Substitutions in a nanobody designed against acyl carrier protein

Target, acyl carrier protein from the Terrabacteria group: MVFEKVKEIIAEELGIELDEIKMESDLTDDLGADSLDAIELIMEVESQFDVEIADSEATKIKAVSDIVEYLIAQGK

Starting nanobody (VHH): DVQLVESGGGLVQPGGSLRLSCAASGRTSDISVMGWFRQAPGKEREFIGAISAAGSKARYAVSEKGRFTISRDNSKNTLYLQMNSLRPEDTAVYYCAAIVRRYVGGVRVRRRYWGQGTLVTVSS

Predicted structure:
């Protein structure tokens, strides 16, 4: 499942518990990511799902759901 | 176990250009991403952009208008910030940061390192 894999990536990258991560979680406000954290997270998502996220799409990512929805749209 | 040293700051006139460097030393093979921040007097630290250790493409803060270019020389473990068309509001201490990730005995270790900063002053 895309959401479950994304949760695992976020937990590992940010050092937080899996059960703290929800689809609606804001990466910054709810999960504590700053801008450098977010970029590292996006790069890890690109690597694990074998996608390339354009800058215009990456800037729209605010919540966990934004990542999951993007990946589903890419056929993942 | 990673040290970052910024250089290249100084006094520059409006409209001028300046190239900042950030030399990384220590366990640099574990660096996953490097980036630039700045902090102007009385303001919070502001993200400029970052580049992955493996990638050649930089990502920039939305507020950047293409005046700044981030690059990296992997053979020298050095991060660069090229700043053009400088304005007085670009006056700040510029900081390099790196995230290090590695596994020790199956346990993930993640550390963020900061340089000491280099002052850029844009004034006539």
């Amino acid at each position: 499942m895309v959401f479950e894999k994304v949760k695992e990536i976020i937990a590992e990258e940010l050092g937080i518990e899996l059960d703290e991560i929800k689809m609606e979680s804001d990466l910054t406000d709810d999960l504590g990511a700053d801008s450098l954290d977010a970029i590292e997270l996006i790069m890890e998502v690109e690597s694990q799902f074998d996608v390339e996220i354009a800058d215009s799409e990456a800037t729209k990512i605010k919540a966990v759901s934004d990542i999951v929805e993007y990946l589903i749209a890419q056929g993942k | 176990d990673v040290q970052l040293v910024e250089s290249g700051g100084g006094l520059v006139q409006p409209g001028g250009s300046l190239r900042l460097s950030c030399a990384a030393s220590g366990r640099t093979s574990d660096i996953s991403v490097m980036g630039w921040f700045r902090q102007a007097p009385g303001k919070e630290r502001e993200f400029i952009g970052a580049i992955s250790a493996a990638g050649s493409k930089a990502r920039y803060a939305v507020s950047e208008k293409g005046r700044f270019t981030i690059s990296r020389d992997n053979s020298k473990n050095t991060l660069y910030l090229q700043m053009n068309s400088l304005r007085p509001e670009d006056t700040a201490v510029y900081y390099c940061a790196a995230i290090v990730r590695r596994y020790v005995g199956g346990v993930r270790v993640r550390r963020r390192y900061w340089g000491q900063g280099t002052l850029v002053t844009v004034s006539s």

The site was largely helical, with target Leu36, Ile39 and Met43 forming a hydrophobic patch. Around it lay the target's acidic Glu12, Glu13, Asp34, Asp37, Glu40, Glu44, Glu46 and Asp55. The binder met this surface with its three complementarity-determining regions (CDRs) and framework residues Phe37, Phe47 and Val62.

All structures, and all gains, losses and ties in binding, were computed rather than measured. Numbering is sequential along each chain and follows no antibody scheme. Every substitution was made in the binder, and each candidate was built on the running best, initially the starting sequence.

(1) Ile99Tyr + Arg112Glu altered CDR3, where Ile99 had rested against target Leu36 and Glu40, and Arg112 had touched Leu36 and formed salt bridges with target Asp34 and Asp37. In this variant, the binder's predicted hold on the target was weaker, and the pair was dropped. No reliable binding arrangement emerged. The tyrosine may have crowded the patch, or the glutamate may have been repelled by the aspartates.

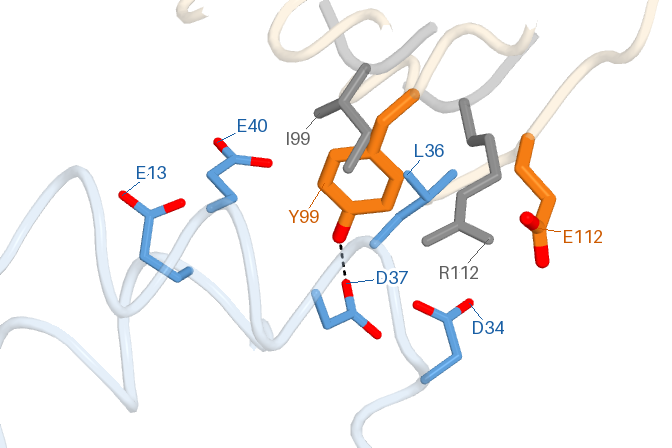
Binder Ile99Tyr + Arg112Glu near target Asp34, Leu36, Asp37 and Glu40, with old side chains in gray, new ones in orange and target residues in blue. Only one of the repeated predictions is pictured each time, with dashes for its possible hydrogen bonds; the description keeps to bonds found in a majority of the models.

(2) Arg112Tyr alone replaced the CDR3 arginine that had engaged target Asp34, Leu36 and Asp37. The computed outcome for binding was essentially no change, and the running best stood. Tyr112 hydrogen-bonded to Asp34 and lay against both it and Leu36. These contacts perhaps offset the lost salt bridges, suggesting that a positive charge was not essential here.

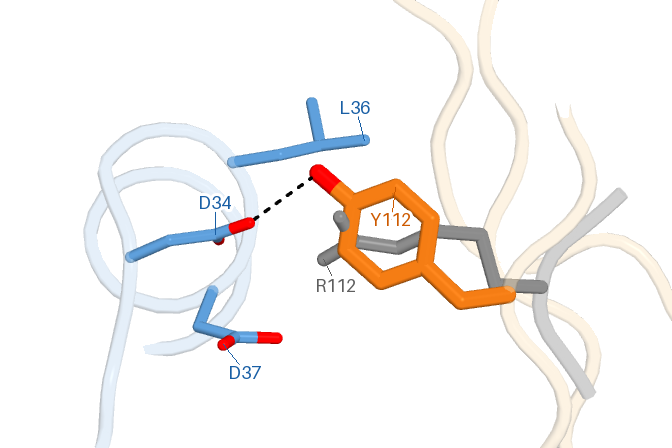
Binder Arg112Tyr with target Asp34, Leu36 and Asp37.

(3) Ser32Arg + Arg59Leu spanned CDR1 and CDR2. Binder Ser32 had hydrogen-bonded to target Glu40, while Arg59 had touched target Ile39, paired with Glu46 and Asp55, and hydrogen-bonded to the Ile53 backbone. Next to the running best, the variant was predicted to bind about equally well, and it was not kept. Arg32 formed a salt bridge with target Glu44, Leu59 contacted target Ile39, Asp55 and Ala58, and binder Arg101 lost its bridge to Glu40. New packing and charge pairing may have balanced the losses.

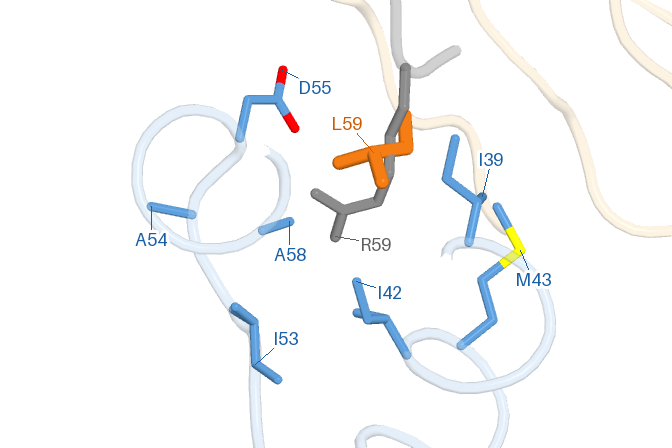
Binder Arg59Leu with target Ile39, Ile53, Asp55 and Ala58.

(4) Arg110Asn shortened a CDR3 residue that had formed salt bridges with target Asp37 and Glu40 and a hydrogen bond to the Glu13 backbone. Against the running best, it was predicted to leave binding much the same, so Arg110 stayed. Asn110 hydrogen-bonded to Glu13, whose bridge to binder Arg101 disappeared. Binder Arg108 now paired with Glu40 and binder Lys57 bonded to the target Ile53 backbone, suggesting that other basic residues could compensate.

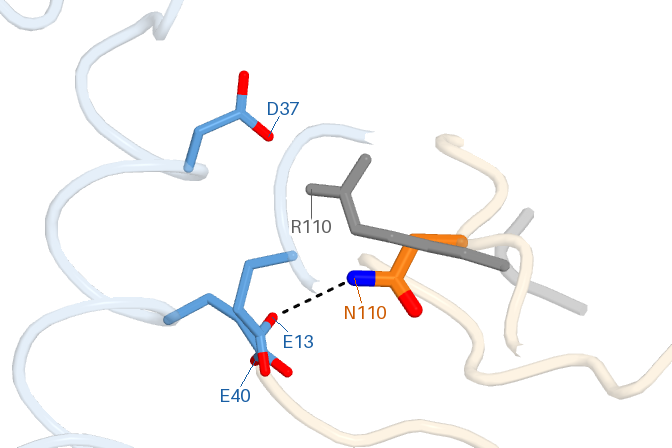
Binder Arg110Asn with target Glu13, Asp37 and Glu40.

(5) Ser52Ala + Ile99Tyr changed a CDR2 serine lying against target Met43 and the CDR3 isoleucine covering target Leu36 and Glu40. For this binder, the pair hindered predicted binding and was discarded. The complex could not be modelled with confidence. Ile99Tyr was shared with candidate 1, making an oversized ring at this position a plausible cause, although it was never tested alone.

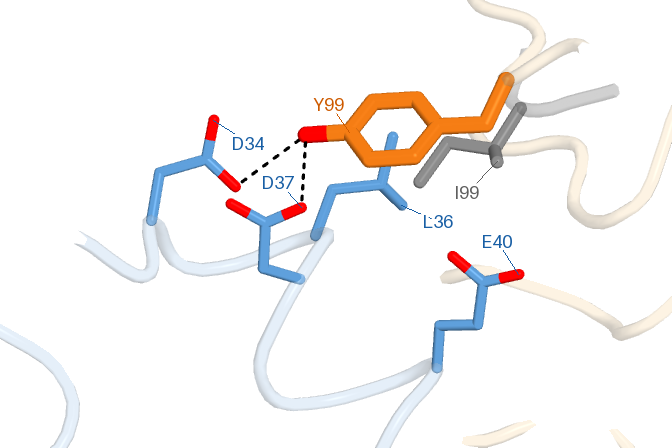
Binder Ile99Tyr with target Asp34, Leu36, Asp37 and Glu40.

(6) Tyr103Arg + Arg108Ser relocated a positive charge within CDR3. Tyr103 had hydrogen-bonded to target Glu12, and Arg108 had packed and formed salt bridges with target Glu12 and Glu13, also bonding to the Glu12 backbone. The variant's modelled hold on the target was about unchanged, and neither substitution was retained. Arg103 only grazed Glu12, whereas Ser108 packed against it and supplied a hydrogen bond. Binder Val33 gained contact with target Met43, as did binder Lys57 with the target Ile53 backbone, possibly making up for the lost charge pairs.

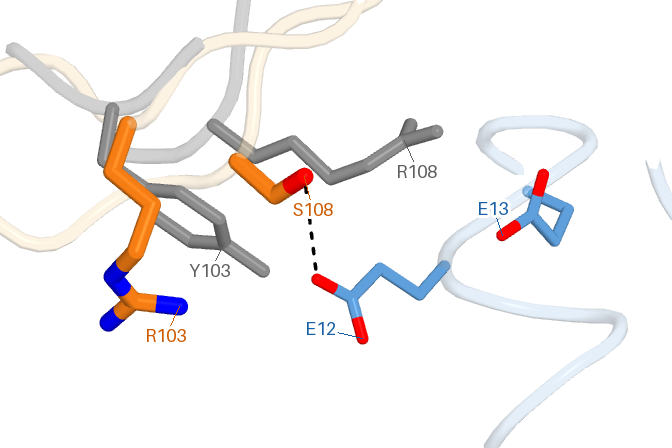
Binder Tyr103Arg + Arg108Ser with target Glu12 and Glu13.

(7) Arg108His exchanged only the arginine engaging target Glu12 and Glu13. The expected result for binding was no appreciable change, leaving the running best in place. His108, probably mostly uncharged, retained just the packing against Glu12. The original salt bridges therefore seemed to contribute little, as is common where water competes for charged groups.

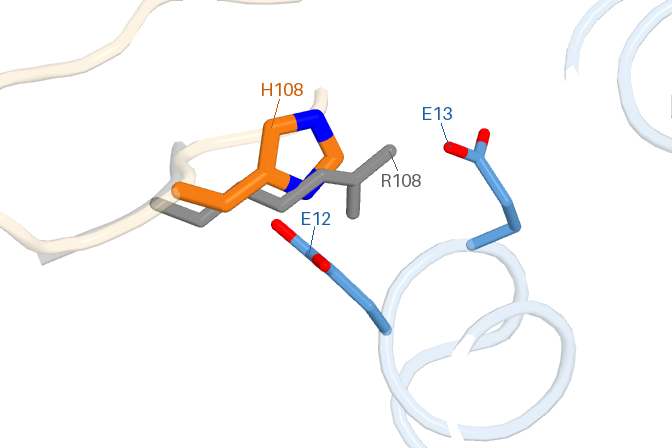
Binder Arg108His with target Glu12 and Glu13.

(8) Lys57Arg + Arg101Val replaced a CDR2 lysine in marginal contact with target Asp55 and a CDR3 arginine paired with target Glu13, Glu40 and Glu44. Beside the running best, this variant was computed to bind about as well, and it was set aside. Arg57 packed and paired with target Glu52 and bonded to the Ile53 backbone, while Val101 scarcely reached Glu40. Binder Arg108 picked up Glu40, and binder Val33 met target Met43. These gains may have masked a cost of removing Arg101.

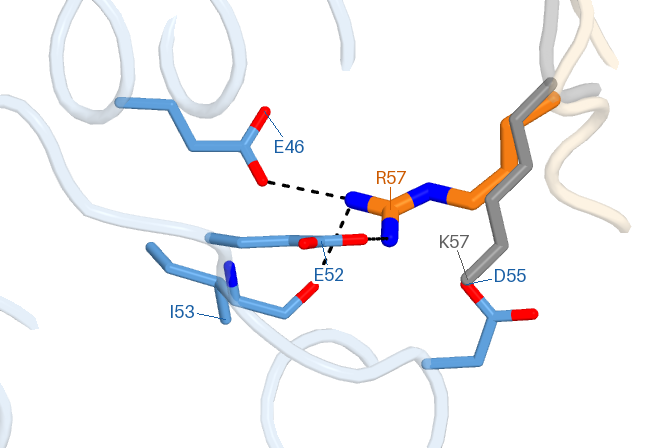
Binder Lys57Arg with target Glu46, Glu52, Ile53 and Asp55.

(9) Ser32Tyr + Arg112Lys changed the CDR1 serine bonded to target Glu40 and the CDR3 arginine contacting target Asp34, Leu36 and Asp37. The pair was predicted to make a far better binder and became the running best. Tyr32 lay across target Glu40 and Met43 and hydrogen-bonded to Glu44, while Lys112 preserved the aspartate bridges. Binder Val33 and Arg110 gained packing against target Met43 and Glu13, respectively, and binder Lys57 paired with target Glu46. Tyrosine plausibly suited the edge of the patch, offering a ring to nonpolar atoms and a hydroxyl to a carboxylate, but this candidate could not separate the two substitutions.

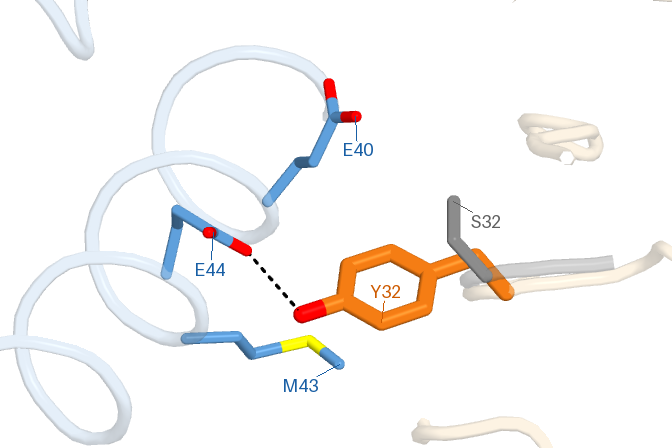
Binder Ser32Tyr with target Glu40, Met43 and Glu44.

(10) Val33Ala trimmed a CDR1 side chain seated against target Leu36 and Met43. For this binder, the substitution greatly hindered predicted binding and was rejected. No dependable placement on the target was obtained. Removing the valine's methyl groups probably left a gap over the hydrophobic patch.

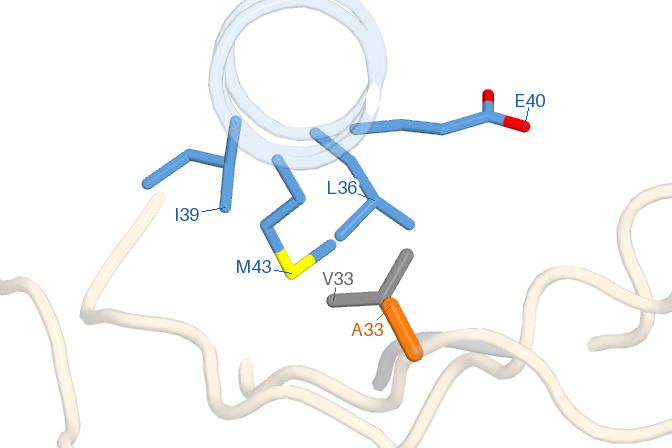
Binder Val33Ala with target Leu36, Ile39, Glu40 and Met43.

(11) Ala98Trp enlarged a residue at the base of CDR3 that had only brushed target Leu36. In this variant, the binder's computed hold was weaker, so Ala98 remained. Trp98 still hardly contacted Leu36. Binder Lys57 lost its bridge to target Glu46, while binder Arg108 gained one to target Glu13. The contacts did not clearly explain the decline, though the added bulk may have disturbed the loop.

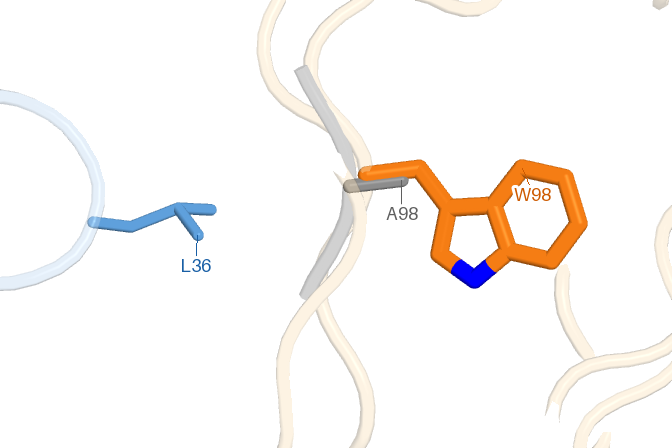
Binder Ala98Trp with target Leu36.

(12) Ala50Val + Arg101Asn altered a CDR2 alanine resting on target Ile39 and the CDR3 arginine now paired with target Glu40 and Glu44. The predicted outcome for binding was a large decline, and the pair was dropped. The model was too uncertain to assign new contacts. Crowding at Ile39, loss of charge pairing or both could have been responsible.

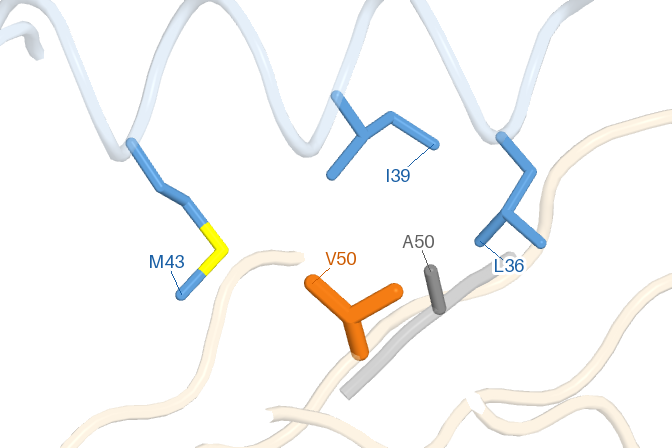
Binder Ala50Val with target Leu36, Ile39 and Met43.

(13) Gly35Val + Arg101Asn changed a CDR1 glycine barely in reach of target Leu36 and again removed the arginine facing target Glu40 and Glu44. Next to the running best, the variant was predicted to bind far worse, and it was not kept. Val35 met Leu36, but Asn101 had no stable partner. Binder Tyr32, Val33 and Phe47 lost packing against target Met43, Leu36 and Ser35, respectively. Binder Arg59 gained target Ile42 and Met43, and binder Val62 gained target Asp55. The interface appeared to have shifted, perhaps wedged by the valine. Arg101Asn, shared with candidate 12, was also suspect, although candidate 8 had tolerated valine there in a different setting.

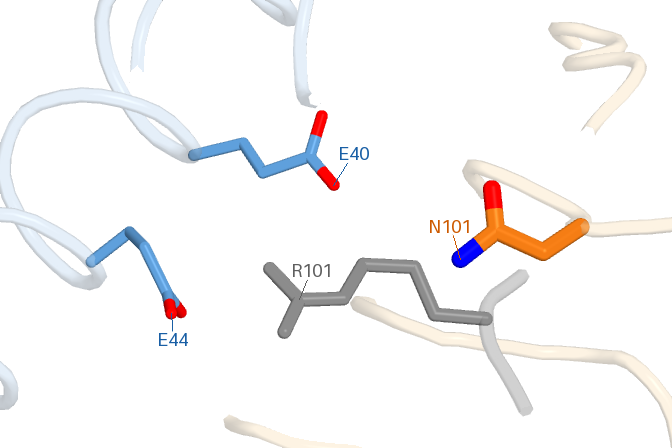
Binder Arg101Asn with target Glu40 and Glu44.

(14) Arg59Tyr + Arg108Gly replaced the CDR2 arginine contacting target Ile39, Glu46, Ile53 and Asp55 and the CDR3 arginine paired with target Glu12. Against the running best, the pair was expected to leave binding about unchanged and was not adopted. Tyr59 packed against target Ile39, Met43 and Ala58 and hydrogen-bonded to Glu46, while Gly108 made no lasting contact. As with leucine earlier, packing at position 59 apparently could stand in for salt bridges, and Arg108 again seemed dispensable.

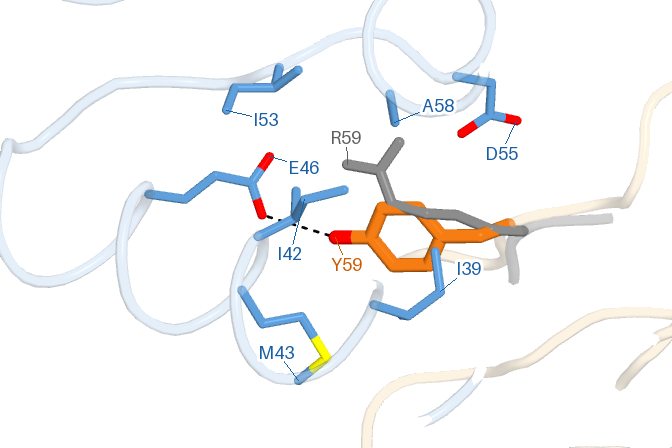
Binder Arg59Tyr with target Ile39, Met43, Glu46 and Ala58.

(15) Val33Ile + Ala97Met enlarged the CDR1 valine on target Leu36 and Met43 and a CDR3 alanine that had skimmed Leu36. For this binder, the pair hindered modelled binding and was discarded. Ile33 contacted target Glu40 and Met43, while binder Met97 and Phe47 reached Leu36. Binder Tyr32, Phe37 and Ala50 lost their respective contacts with target Met43, Leu36 and Ile39. The extra volume probably disrupted a close fit, outweighing new salt bridges from binder Lys57 and Arg108 to target Asp55 and Glu13.

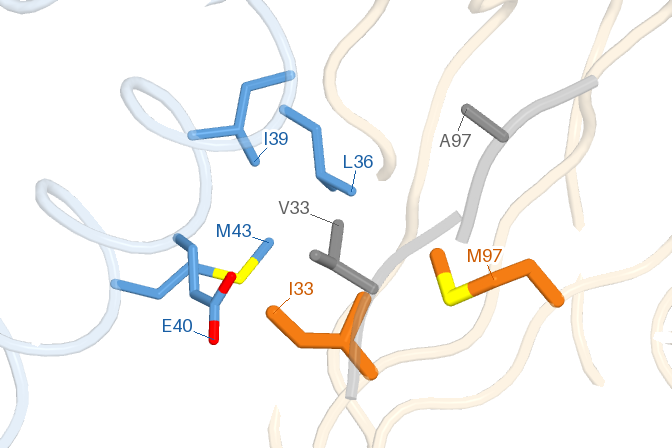
Binder Val33Ile + Ala97Met with target Leu36, Ile39, Glu40 and Met43.

(16) Tyr32Ala removed the CDR1 ring that had covered target Glu40 and Met43 and the hydroxyl bonded to target Glu44. The variant's predicted hold on the target was weaker, and Tyr32 was retained. Ala32 made only glancing contact with Glu40 and Met43, and Glu40 packed against binder Val33 instead of Arg110. This single substitution supported a contribution from the tyrosine, without showing that it explained the whole gain of candidate 9.

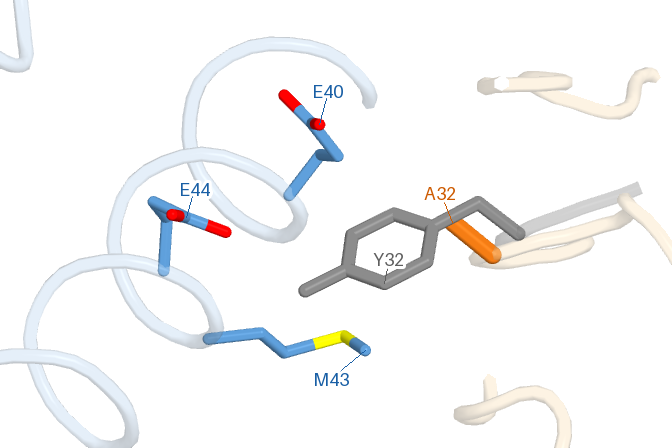
Binder Tyr32Ala with target Glu40, Met43 and Glu44.

(17) Ser52Asn changed the CDR2 serine lying against target Met43. The computed outcome for binding was an improvement, and the substitution was carried forward. Asn52 hardly touched Met43, while binder Lys57 switched its salt bridge from target Glu46 to Asp55. Direct contacts did not account for the gain, which may have reflected an adjustment of the CDR2 loop.

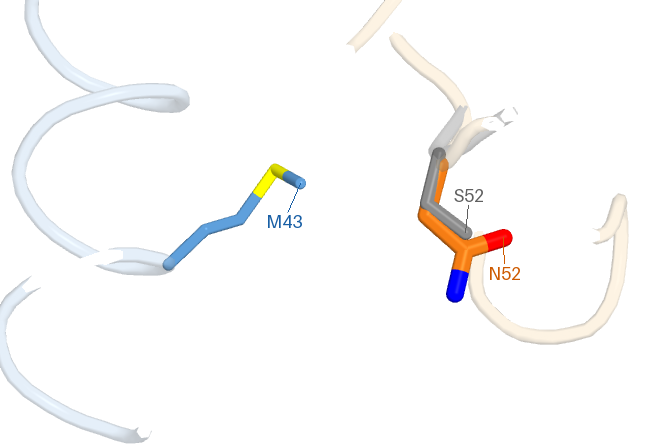
Binder Ser52Asn with target Met43.

The best design overall was candidate 17, carrying Ser32Tyr + Ser52Asn + Arg112Lys. It was predicted to bind far better than the starting nanobody, with moderate confidence in the modelled interface.

Final sequence: DVQLVESGGGLVQPGGSLRLSCAASGRTSDIYVMGWFRQAPGKEREFIGAINAAGSKARYAVSEKGRFTISRDNSKNTLYLQMNSLRPEDTAVYYCAAIVRRYVGGVRVRRKYWGQGTLVTVSS

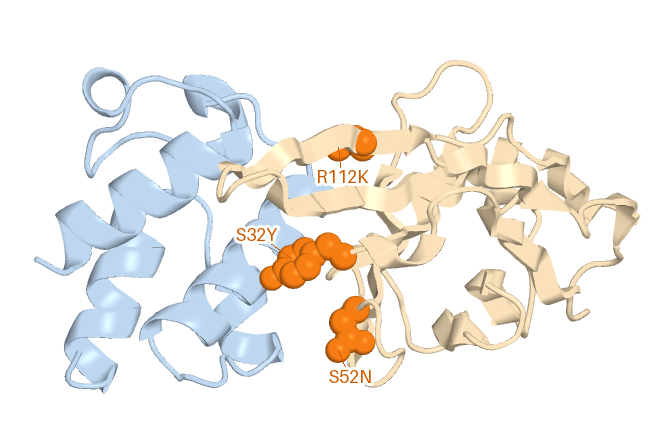
The whole final complex, with the target in pale blue, the binder in pale orange and the substituted side chains Tyr32, Asn52 and Lys112 as orange spheres.

Taken together, the predictions favored a closely fitted nonpolar surface over target Leu36, Ile39 and Met43, supplied by binder Val33, Ala50 and Ile99 and the unvaried Phe37 and Phe47. At its border they favored tyrosine at binder position 32, combining packing with a hydrogen bond, and asparagine over serine at 52. The surrounding target carboxylates were met by binder Lys57, Arg59, Arg101, Arg108, Arg110 and Lys112. This basic rim appeared more forgiving: position 108 accepted varied side chains, 110 accepted asparagine, and 59 and 112 accepted uncharged residues large enough to pack.

The predictions argued against shrinking binder Tyr32 or Val33 to alanine and against tryptophan at 98. On the less certain evidence of paired substitutions, they also disfavored added bulk at binder positions 33, 35, 50, 97 and 99, asparagine at 101, and a negative charge at 112.